# Mutating a nanobody against an AsnC-type protein

The starting design is a nanobody, a single antibody domain, with this sequence: QVQLQESGGGVVGPGGSLRLACAFSGRTDNIISVAWFRQTPGEERDFVAAIFWSGGLASYGDFVEGRFTITRDNAKNTVNLQMNFLKPEDTADYYCAALVELSYKDFADYWGQGTQVTVSS

Its target is an HTH AsnC-type domain-containing protein from Candidatus Lokiarchaeota, possibly just one domain of it: MSTITKLDDIDKAIINMLQKDPSITHSQIAKKLDRSQPAIGARIKKLNENGILATQIGVDFSNPDVNSVLNLVKVELTTSNPEDVFALSKVCPYIINALKTSGEYNVLMFMACSSLKRLDTILDRHFRNKEYVRKIQMDLITSYAHPFILPVDFMSENFENPDDPCKITTCPYCETLLSKEKDKK

Folding the sequences together gives this model.
Amino acid sequence: MSTITKLDDIDKAIINMLQKDPSITHSQIAKKLDRSQPAIGARIKKLNENGILATQIGVDFSNPDVNSVLNLVKVELTTSNPEDVFALSKVCPYIINALKTSGEYNVLMFMACSSLKRLDTILDRHFRNKEYVRKIQMDLITSYAHPFILPVDFMSENFENPDDPCKITTCPYCETLLSKEKDKK
Amino acid sequence: QVQLQESGGGVVGPGGSLRLACAFSGRTDNIISVAWFRQTPGEERDFVAAIFWSGGLASYGDFVEGRFTITRDNAKNTVNLQMNFLKPEDTADYYCAALVELSYKDFADYWGQGTQVTVSS
Repeated sequence: MSTITKLDDIDKAIINMLQKDPSITHSQIAKKLDRSQPAIGARIKKLNENGILATQIGVDFSNPDVNSVLNLVKVELTTSNPEDVFALSKVCPYIINALKTSGEYNVLMFMACSSLKRLDTILDRHFRNKEYVRKIQMDLITSYAHPFILPVDFMSENFENPDDPCKITTCPYCETLLSKEKDKK
Repeated sequence: QVQLQESGGGVVGPGGSLRLACAFSGRTDNIISVAWFRQTPGEERDFVAAIFWSGGLASYGDFVEGRFTITRDNAKNTVNLQMNFLKPEDTADYYCAALVELSYKDFADYWGQGTQVTVSS
């Protein structure tokens, strides 16, 4: 049974206040809801422990000063099982998230990197001309209705070598990876 | 942590076949993928093949040209490389390596000791 169906009106109010102001204090929430601070603290602790309340620092892609290209990439896998694409999304820093979807395209990904050329190289390495991918569509995201905040791995992009787009040396589909790990460190 | 041991290397004539195995012990629930590499003395390692642990998708180096097949056997905790139509240029030390996830976005590589393949005329 899902814990989401157990949220009462106080839990929902707490979550809404935190979404509007992530720095709001338990004391401020308690005052607004006419509850004790310990009661609010216990509810927030439970929401965190359940995993219902979660926090992830990210980059706001709606900010024009963010110099990163965000794309919506859709693939039709020849199998209904996305497990390997999900595993790839954990390793590949350019795949921010991957979702199984119910349409003709059965996996949808948010992908970002420093340039469209680099993103194109990543798509070639992982998805184009692969027997497990029937088709692929990439849509560049050009504008946003609201802030669009996603985590980005800034440390794995290889700005020094455009032919090797990332520093992750062990991704099986980035074929330069394991041979370069021999340098230890 | 995971430990790897290669086996199955040996000497074979041109056109022959060998089956390499990579056996895993220790922790295996955090393996993302397994790869085979080969190396001749004085040269860089060449990527041979890789397989994702969970769903079994595989990729191959261009020089393989359909001659090799990588498979996994999760029940036996092994990854195998079937090598057919071997050529003298396939002579090398063959290494298996595992990519594991230690924690969120924190990865490590674990390597075996290698097994020698010799294709003699």

The structures here are computed, and every effect on binding is a model's judgment of the interface, with nothing measured. Residues are numbered sequentially along each chain, not by an antibody scheme.

The nanobody's CDR2 loop lies against a target helix, where binder residues 54 to 57 hydrogen-bond to the target's D84. Nearby, the binder's F52 rests against target residues D84, A87, L88, P172 and Y173. CDR1 touches the target's V91 and P172, while CDR3 meets K90, V91, T169 and T170. The framework contributes F37 and F47, which touch the target's L178 and E175, respectively.

Each step mutates the binder and compares the result with the reference, the best design up to that point.

## D106R

What does reversing a charge in CDR3 do, given that the binder's D106 has no stable contact with the target?

The model finds binding about as likely as before, and the starting design remains the reference. R106 has no lasting partner either, which may be why its charge matters little. The nanobody moves, and contacts with the target's P172, E175 and T169 drop away without a clear net effect.

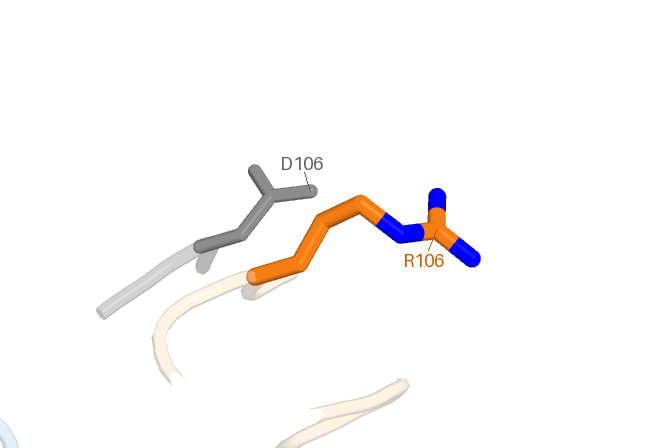
D106R, with the old side chain in gray and the new one in orange; target residues, blue in these close-ups, are too distant to appear here. These views use one predicted model apiece and draw its polar contacts as dashes; a bond that most other predictions lack is treated as absent in the text.

## G55D

The binder's G55, in CDR2, hydrogen-bonds to the target's D84 through its backbone. What happens when it becomes aspartate?

The variant is expected to be a weaker binder and is set aside. The model cannot place it reliably, so there are no new contacts to read. A negative charge beside the target's E83 and D84 could be repelled, and the loop may also need the backbone freedom of glycine.

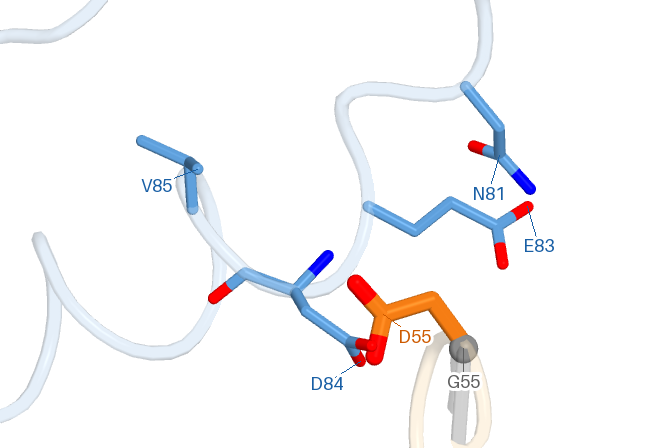
G55D laid onto the reference pose, with target residues N81, E83, D84 and V85.

## S54D

Next door in CDR2, S54 also hydrogen-bonds to the target's D84. How does aspartate fare here?

This mutation is predicted to impair binding severely, and no dependable binding arrangement emerges. Serine's hydroxyl can donate a hydrogen bond to a carboxylate, whereas a charged aspartate cannot. It would probably repel the acidic patch instead.

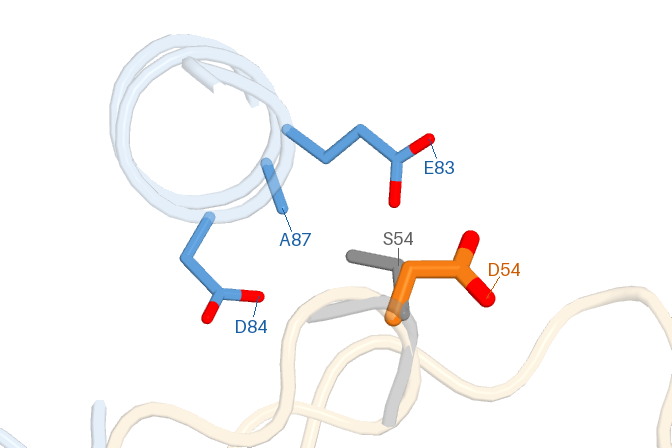
S54D laid onto the reference pose, with target residues E83, D84 and A87.

## L57A

L57 in CDR2 bonds to the target's D84 through its backbone and leans against D84 and Y132. What follows from trimming it to alanine?

By the model, the variant is less likely to bind, so leucine stays. A57 keeps the hydrogen bond and still touches D84, but no longer reaches Y132. Leucine's nonpolar bulk against that aromatic residue seems to be worth having.

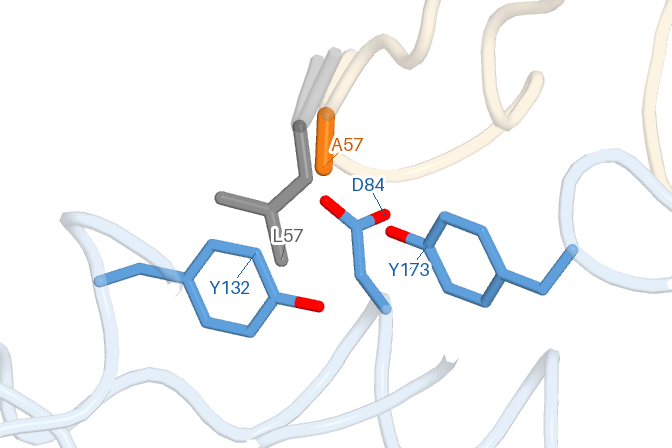
L57A with target residues D84, Y132 and Y173.

## G55R

What if G55, with its backbone bond to the target's D84, becomes a positively charged arginine?

Binding is predicted to suffer greatly, and the model settles on no trustworthy placement. Although arginine complements the acidic patch in charge, it does poorly, as aspartate did. The shared problem is probably the loss of glycine, whose small size and flexibility suit tight turns.

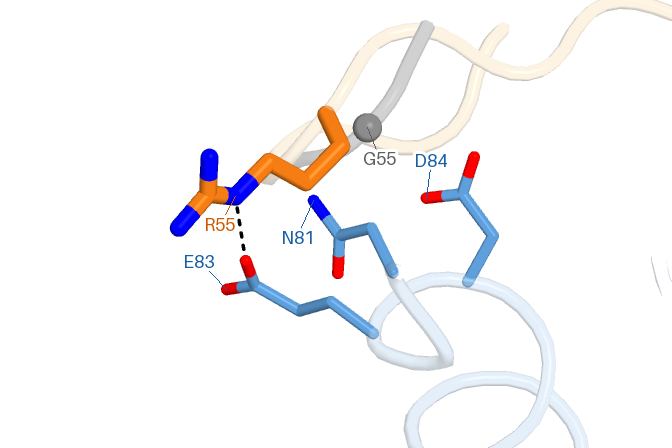
G55R with target residues N81, E83 and D84.

## Y104W

In CDR3, Y104 only grazes the target's Q56. What does the larger ring system of tryptophan do?

The variant is expected to be a stronger binder and becomes the reference. The nanobody settles a little differently, with W104 lying against the target's loop residues P151, V152 and D153. The broad indole ring probably buries surface on this partly nonpolar stretch that tyrosine left uncovered.

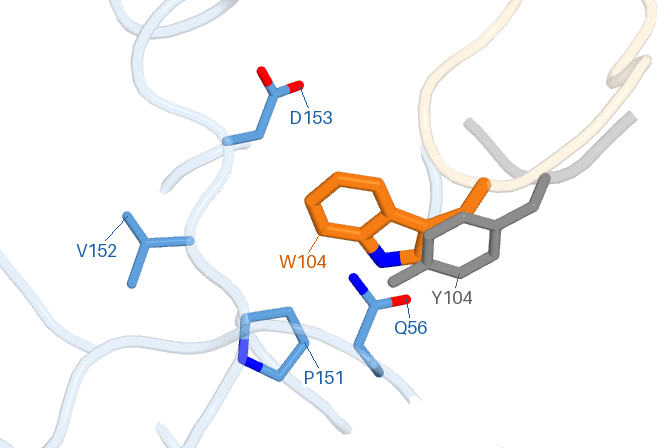
Y104W with target residues Q56, P151, V152 and D153.

## A35M

A35, at the end of CDR1, makes no consistent contact with the target. What comes of putting methionine there?

The model rates this variant far less likely to bind and cannot position it with confidence, so it is dropped. Contacts do not explain the result. One possibility is that the longer side chain crowds neighboring binder residues that shape the binding face.

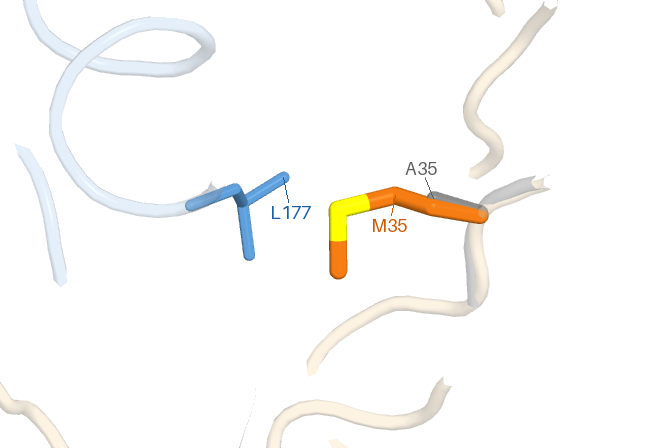
A35M laid onto the reference pose, with target residue L177.

## I51P

I51 in CDR2 has no regular partner on the target. How does the design respond to proline, which restricts the backbone?

The change is predicted to impair binding and is not kept. P51 just brushes the target's Y173, but the nanobody shifts and CDR2's contacts rearrange. The binder's F52 leaves the target's A87 and L88 for Y132, while the backbones of W53 and S54 bond to D84 and that of G55 lets go. Proline probably distorts the support for this loop.

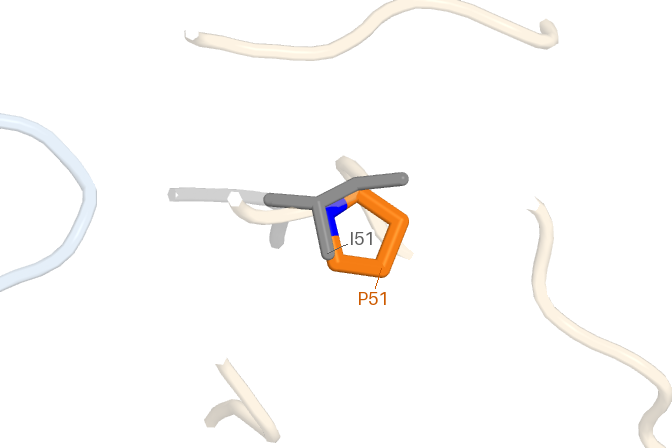
I51P, with no target residue near enough to be drawn.

## I51F

What about phenylalanine in place of the same non-contacting I51?

This variant is expected to be a much weaker binder, and its position on the target is uncertain. Taken with the proline result, this suggests that isoleucine has a structural role within the nanobody, in a space that accepts neither a backbone kink nor a bulky ring.

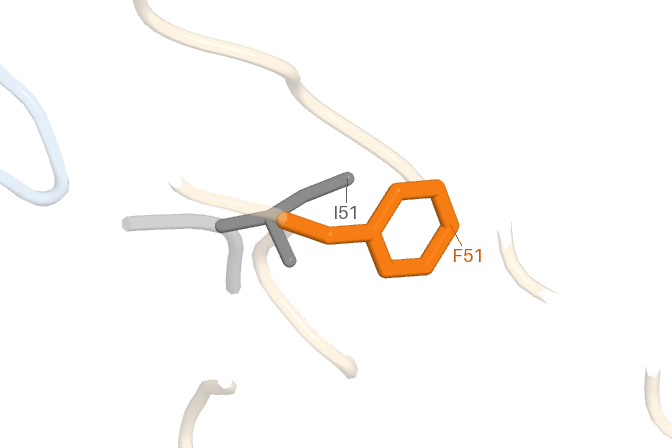
I51F, with no target residue close enough to show.

## G55R with W104 in place

The reference now carries W104, and G55 still bonds to the target's D84 through its backbone. How does arginine at 55 do in this setting?

It is again predicted to impair binding severely, with no reliable placement, and glycine stays. The added CDR3 contacts apparently cannot make up for disturbing CDR2.

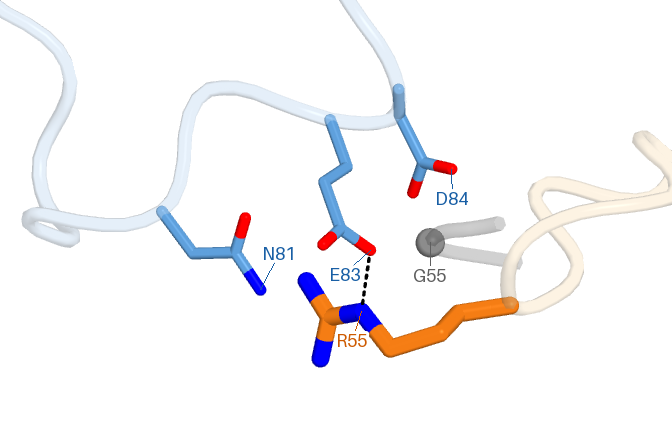
G55R in the W104 design, with target residues N81, E83 and D84.

## G55K

Lysine is slimmer at its tip than arginine. What happens when it replaces G55, the backbone partner of the target's D84?

By the model, binding becomes far less likely, and the reference is unchanged. Yet K55 keeps the backbone bond and adds a salt bridge to the target's E83, so its contacts do not account for the loss. All the substitutions here fit the idea that the turn needs glycine more than it needs a charged partner for the target.

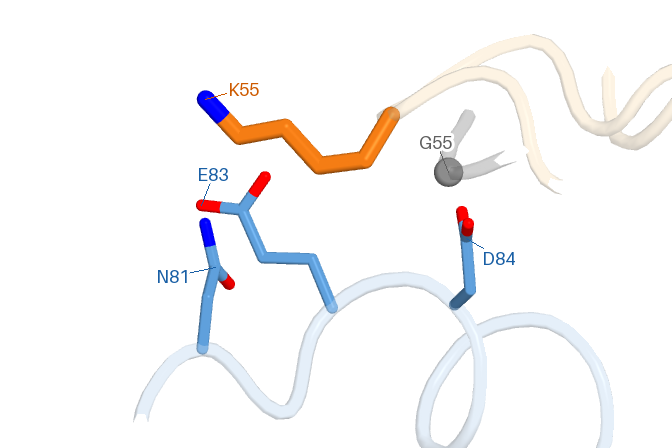
G55K with target residues N81, E83 and D84.

## L57K

L57 rests against the target's D84 and Y132 and bonds to D84 through its backbone. How does a long, charged lysine compare?

The variant is expected to be a weaker binder, so leucine is retained. K57 preserves those contacts, but the nanobody moves and its S54 loses the hydrogen bond to D84. Reaching Y132 appears not to be enough. Leucine's branched, nonpolar shape may seat the loop better than either lysine or alanine.

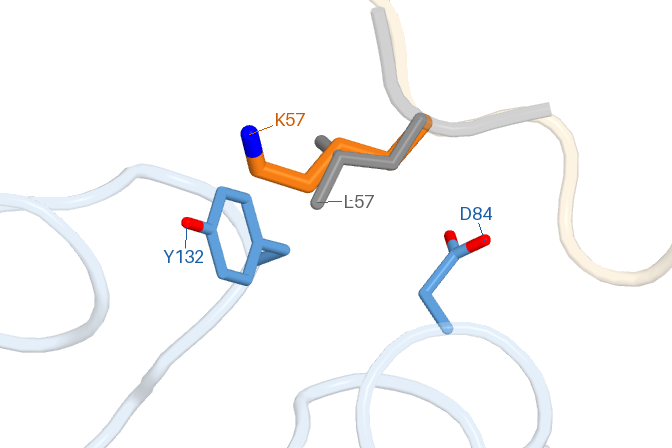
L57K with target residues D84 and Y132.

## W104I

W104 covers the target's P151, V152 and D153. What is the effect of isoleucine, also hydrophobic but smaller?

The swap is predicted to impair binding, and tryptophan stays. I104 holds no persistent contact, the nanobody repositions, and the neighboring K105 no longer touches the target's D153. Since tyrosine also fell short, this site seems to call for tryptophan's reach and broad face.

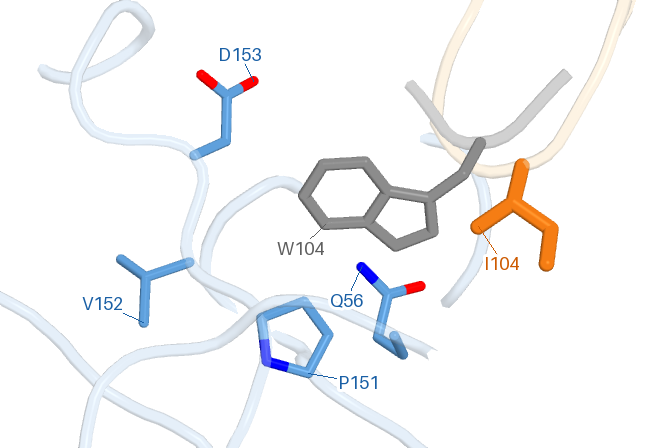
W104I with target residues Q56, P151, V152 and D153.

## K105R

In the reference, K105 in CDR3 hydrogen-bonds to the backbone of the target's S89 and K90 and touches D153. What changes with arginine, which keeps the positive charge?

The model finds this variant more likely to bind, and it takes over as the reference. R105 bonds to the backbone of K90 and V91, lies against P93 and D153, and forms a salt bridge with D153. Its flat guanidinium group can serve several acceptors at once, probably linking the helix end to the nearby loop. Elsewhere, the binder's F37 picks up the target's S179, while S54 loses its bond to D84.

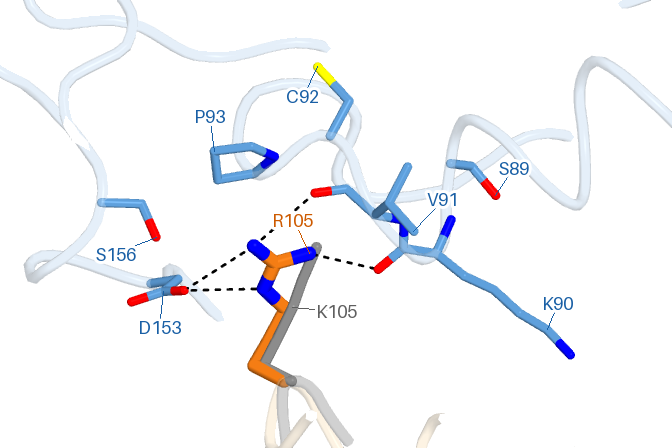
K105R with target residues S89, K90, V91, C92, P93, D153 and S156.

## R105M

R105 touches the target's P93, bonds to the backbone of K90 and V91, and pairs with D153. What does an uncharged methionine of similar reach do?

It is expected to make a weaker binder, so arginine is carried forward. M105 still lies against P93 and D153, but the hydrogen bonds and salt bridge vanish, as does the contact between the binder's F37 and the target's S179. The polar interactions, more than filling the space, are the likely source of arginine's advantage.

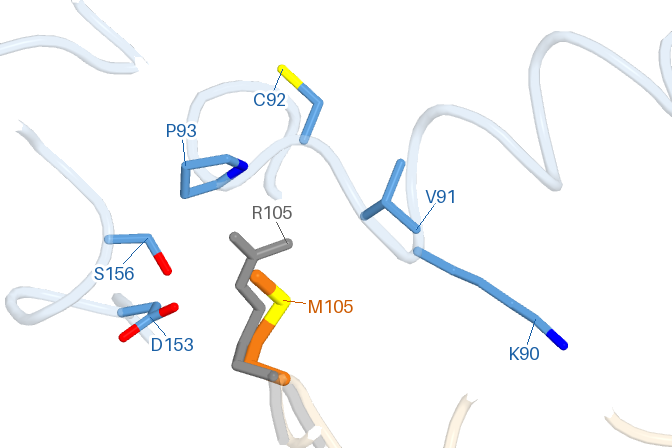
R105M with target residues K90, V91, C92, P93, D153 and S156.

## L57G

L57 now touches the target's Y173 as well as D84 and Y132, and keeps its backbone bond to D84. What if its side chain is removed altogether?

Binding is predicted to be greatly impaired, and the mutation is discarded. G57 retains only the backbone bond, and the binder's F37 loses the target's S179. This agrees with alanine and lysine: the position appears to need a sizable nonpolar side chain. Glycine may also leave the loop too flexible.

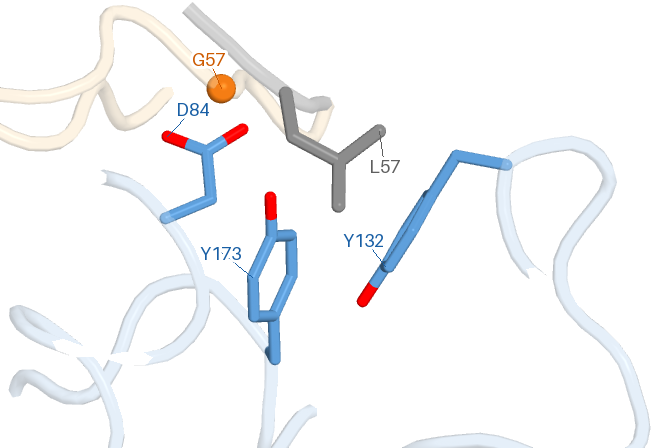
L57G with target residues D84, Y132 and Y173.

## S59F

S59 in CDR2 touches the target's P172 and hydrogen-bonds to its backbone. What happens when phenylalanine replaces this small polar residue?

The mutation is predicted to improve binding and enters the reference. F59 gives up the hydrogen bond and sits against the target's Y173, where contact between aromatic rings plausibly repays the loss. The binder's I32 also gains the target's K90. Meanwhile F37 loses S179, F52 loses P172, and G55 no longer bonds to D84, so glycine's value there may lie mainly in shaping the turn.

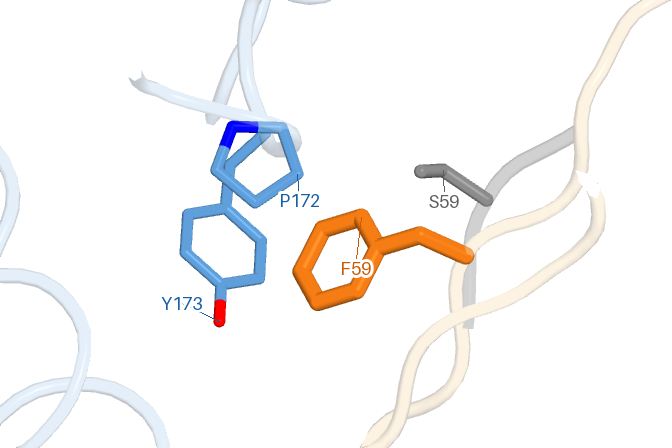
S59F with target residues P172 and Y173.

## F59I

F59 lies against the target's Y173. How does isoleucine, nonpolar but without a ring, compare?

By the model, this variant is less likely to bind, and phenylalanine stays. I59 touches both P172 and Y173. The binder's G55 regains its bond to D84 and F107 contacts the target's V91, though I32 loses K90. A wider set of contacts does not help here, which suggests that the aromatic fit against Y173 matters more.

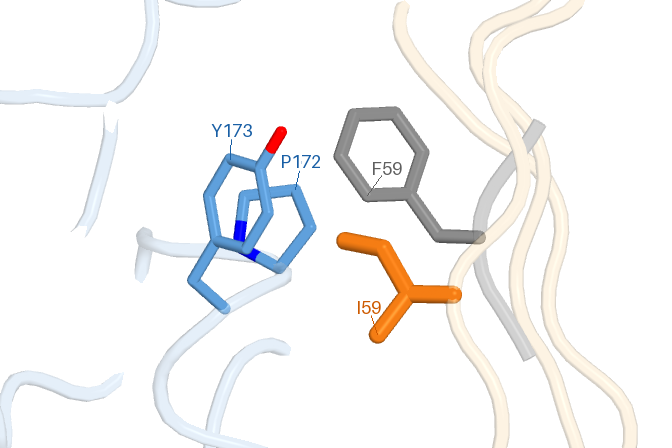
F59I with target residues P172 and Y173.

## The resulting design and what the target wants

The best design overall carries S59F + Y104W + K105R: QVQLQESGGGVVGPGGSLRLACAFSGRTDNIISVAWFRQTPGEERDFVAAIFWSGGLAFYGDFVEGRFTITRDNAKNTVNLQMNFLKPEDTADYYCAALVELSWRDFADYWGQGTQVTVSS

It is expected to be a much stronger binder than the starting design, although the model is only moderately confident in its interface.

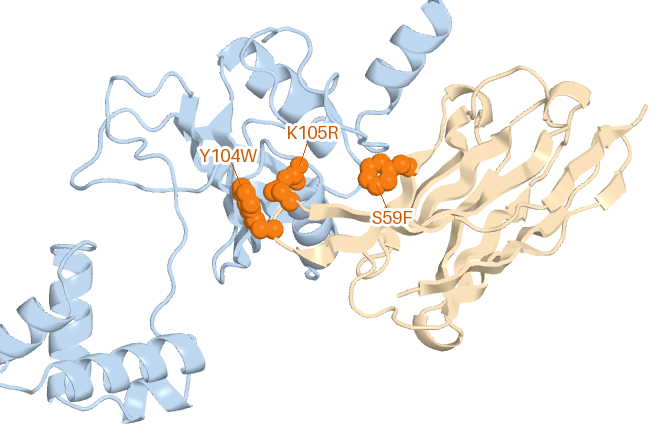
The final complex, with the target in pale blue, the binder in pale orange and the side chains that differ from the start as orange spheres.

The predictions favor a binder that holds the target's helix from D84 to V91 while gripping the loops beside it. In CDR2, the backbones of G56 and L57 bond to the target's D84, and F52 covers D84, A87, L88 and V91. Binder position 57 does best with a bulky nonpolar leucine against Y132, and position 59 with an aromatic ring against Y173.

In CDR3, the model prefers tryptophan at 104 to cover the target's P151 to D153, and arginine at 105 to bond to the K90 backbone and pair with D153. The binder's I32, E101 and F107 also gather around K90, with E101 forming a salt bridge, and F47 meets the target's P172 and E175. These supporting positions, like F52 and G56, were not mutated, so their preferences are untested.

The predictions argue against a negative charge at binder position 54, against replacing G55 with a side chain of either charge, and against shrinking or charging L57. They also favor leaving A35 and I51 alone, since these residues appear to support the binding face even without steady contact with the target.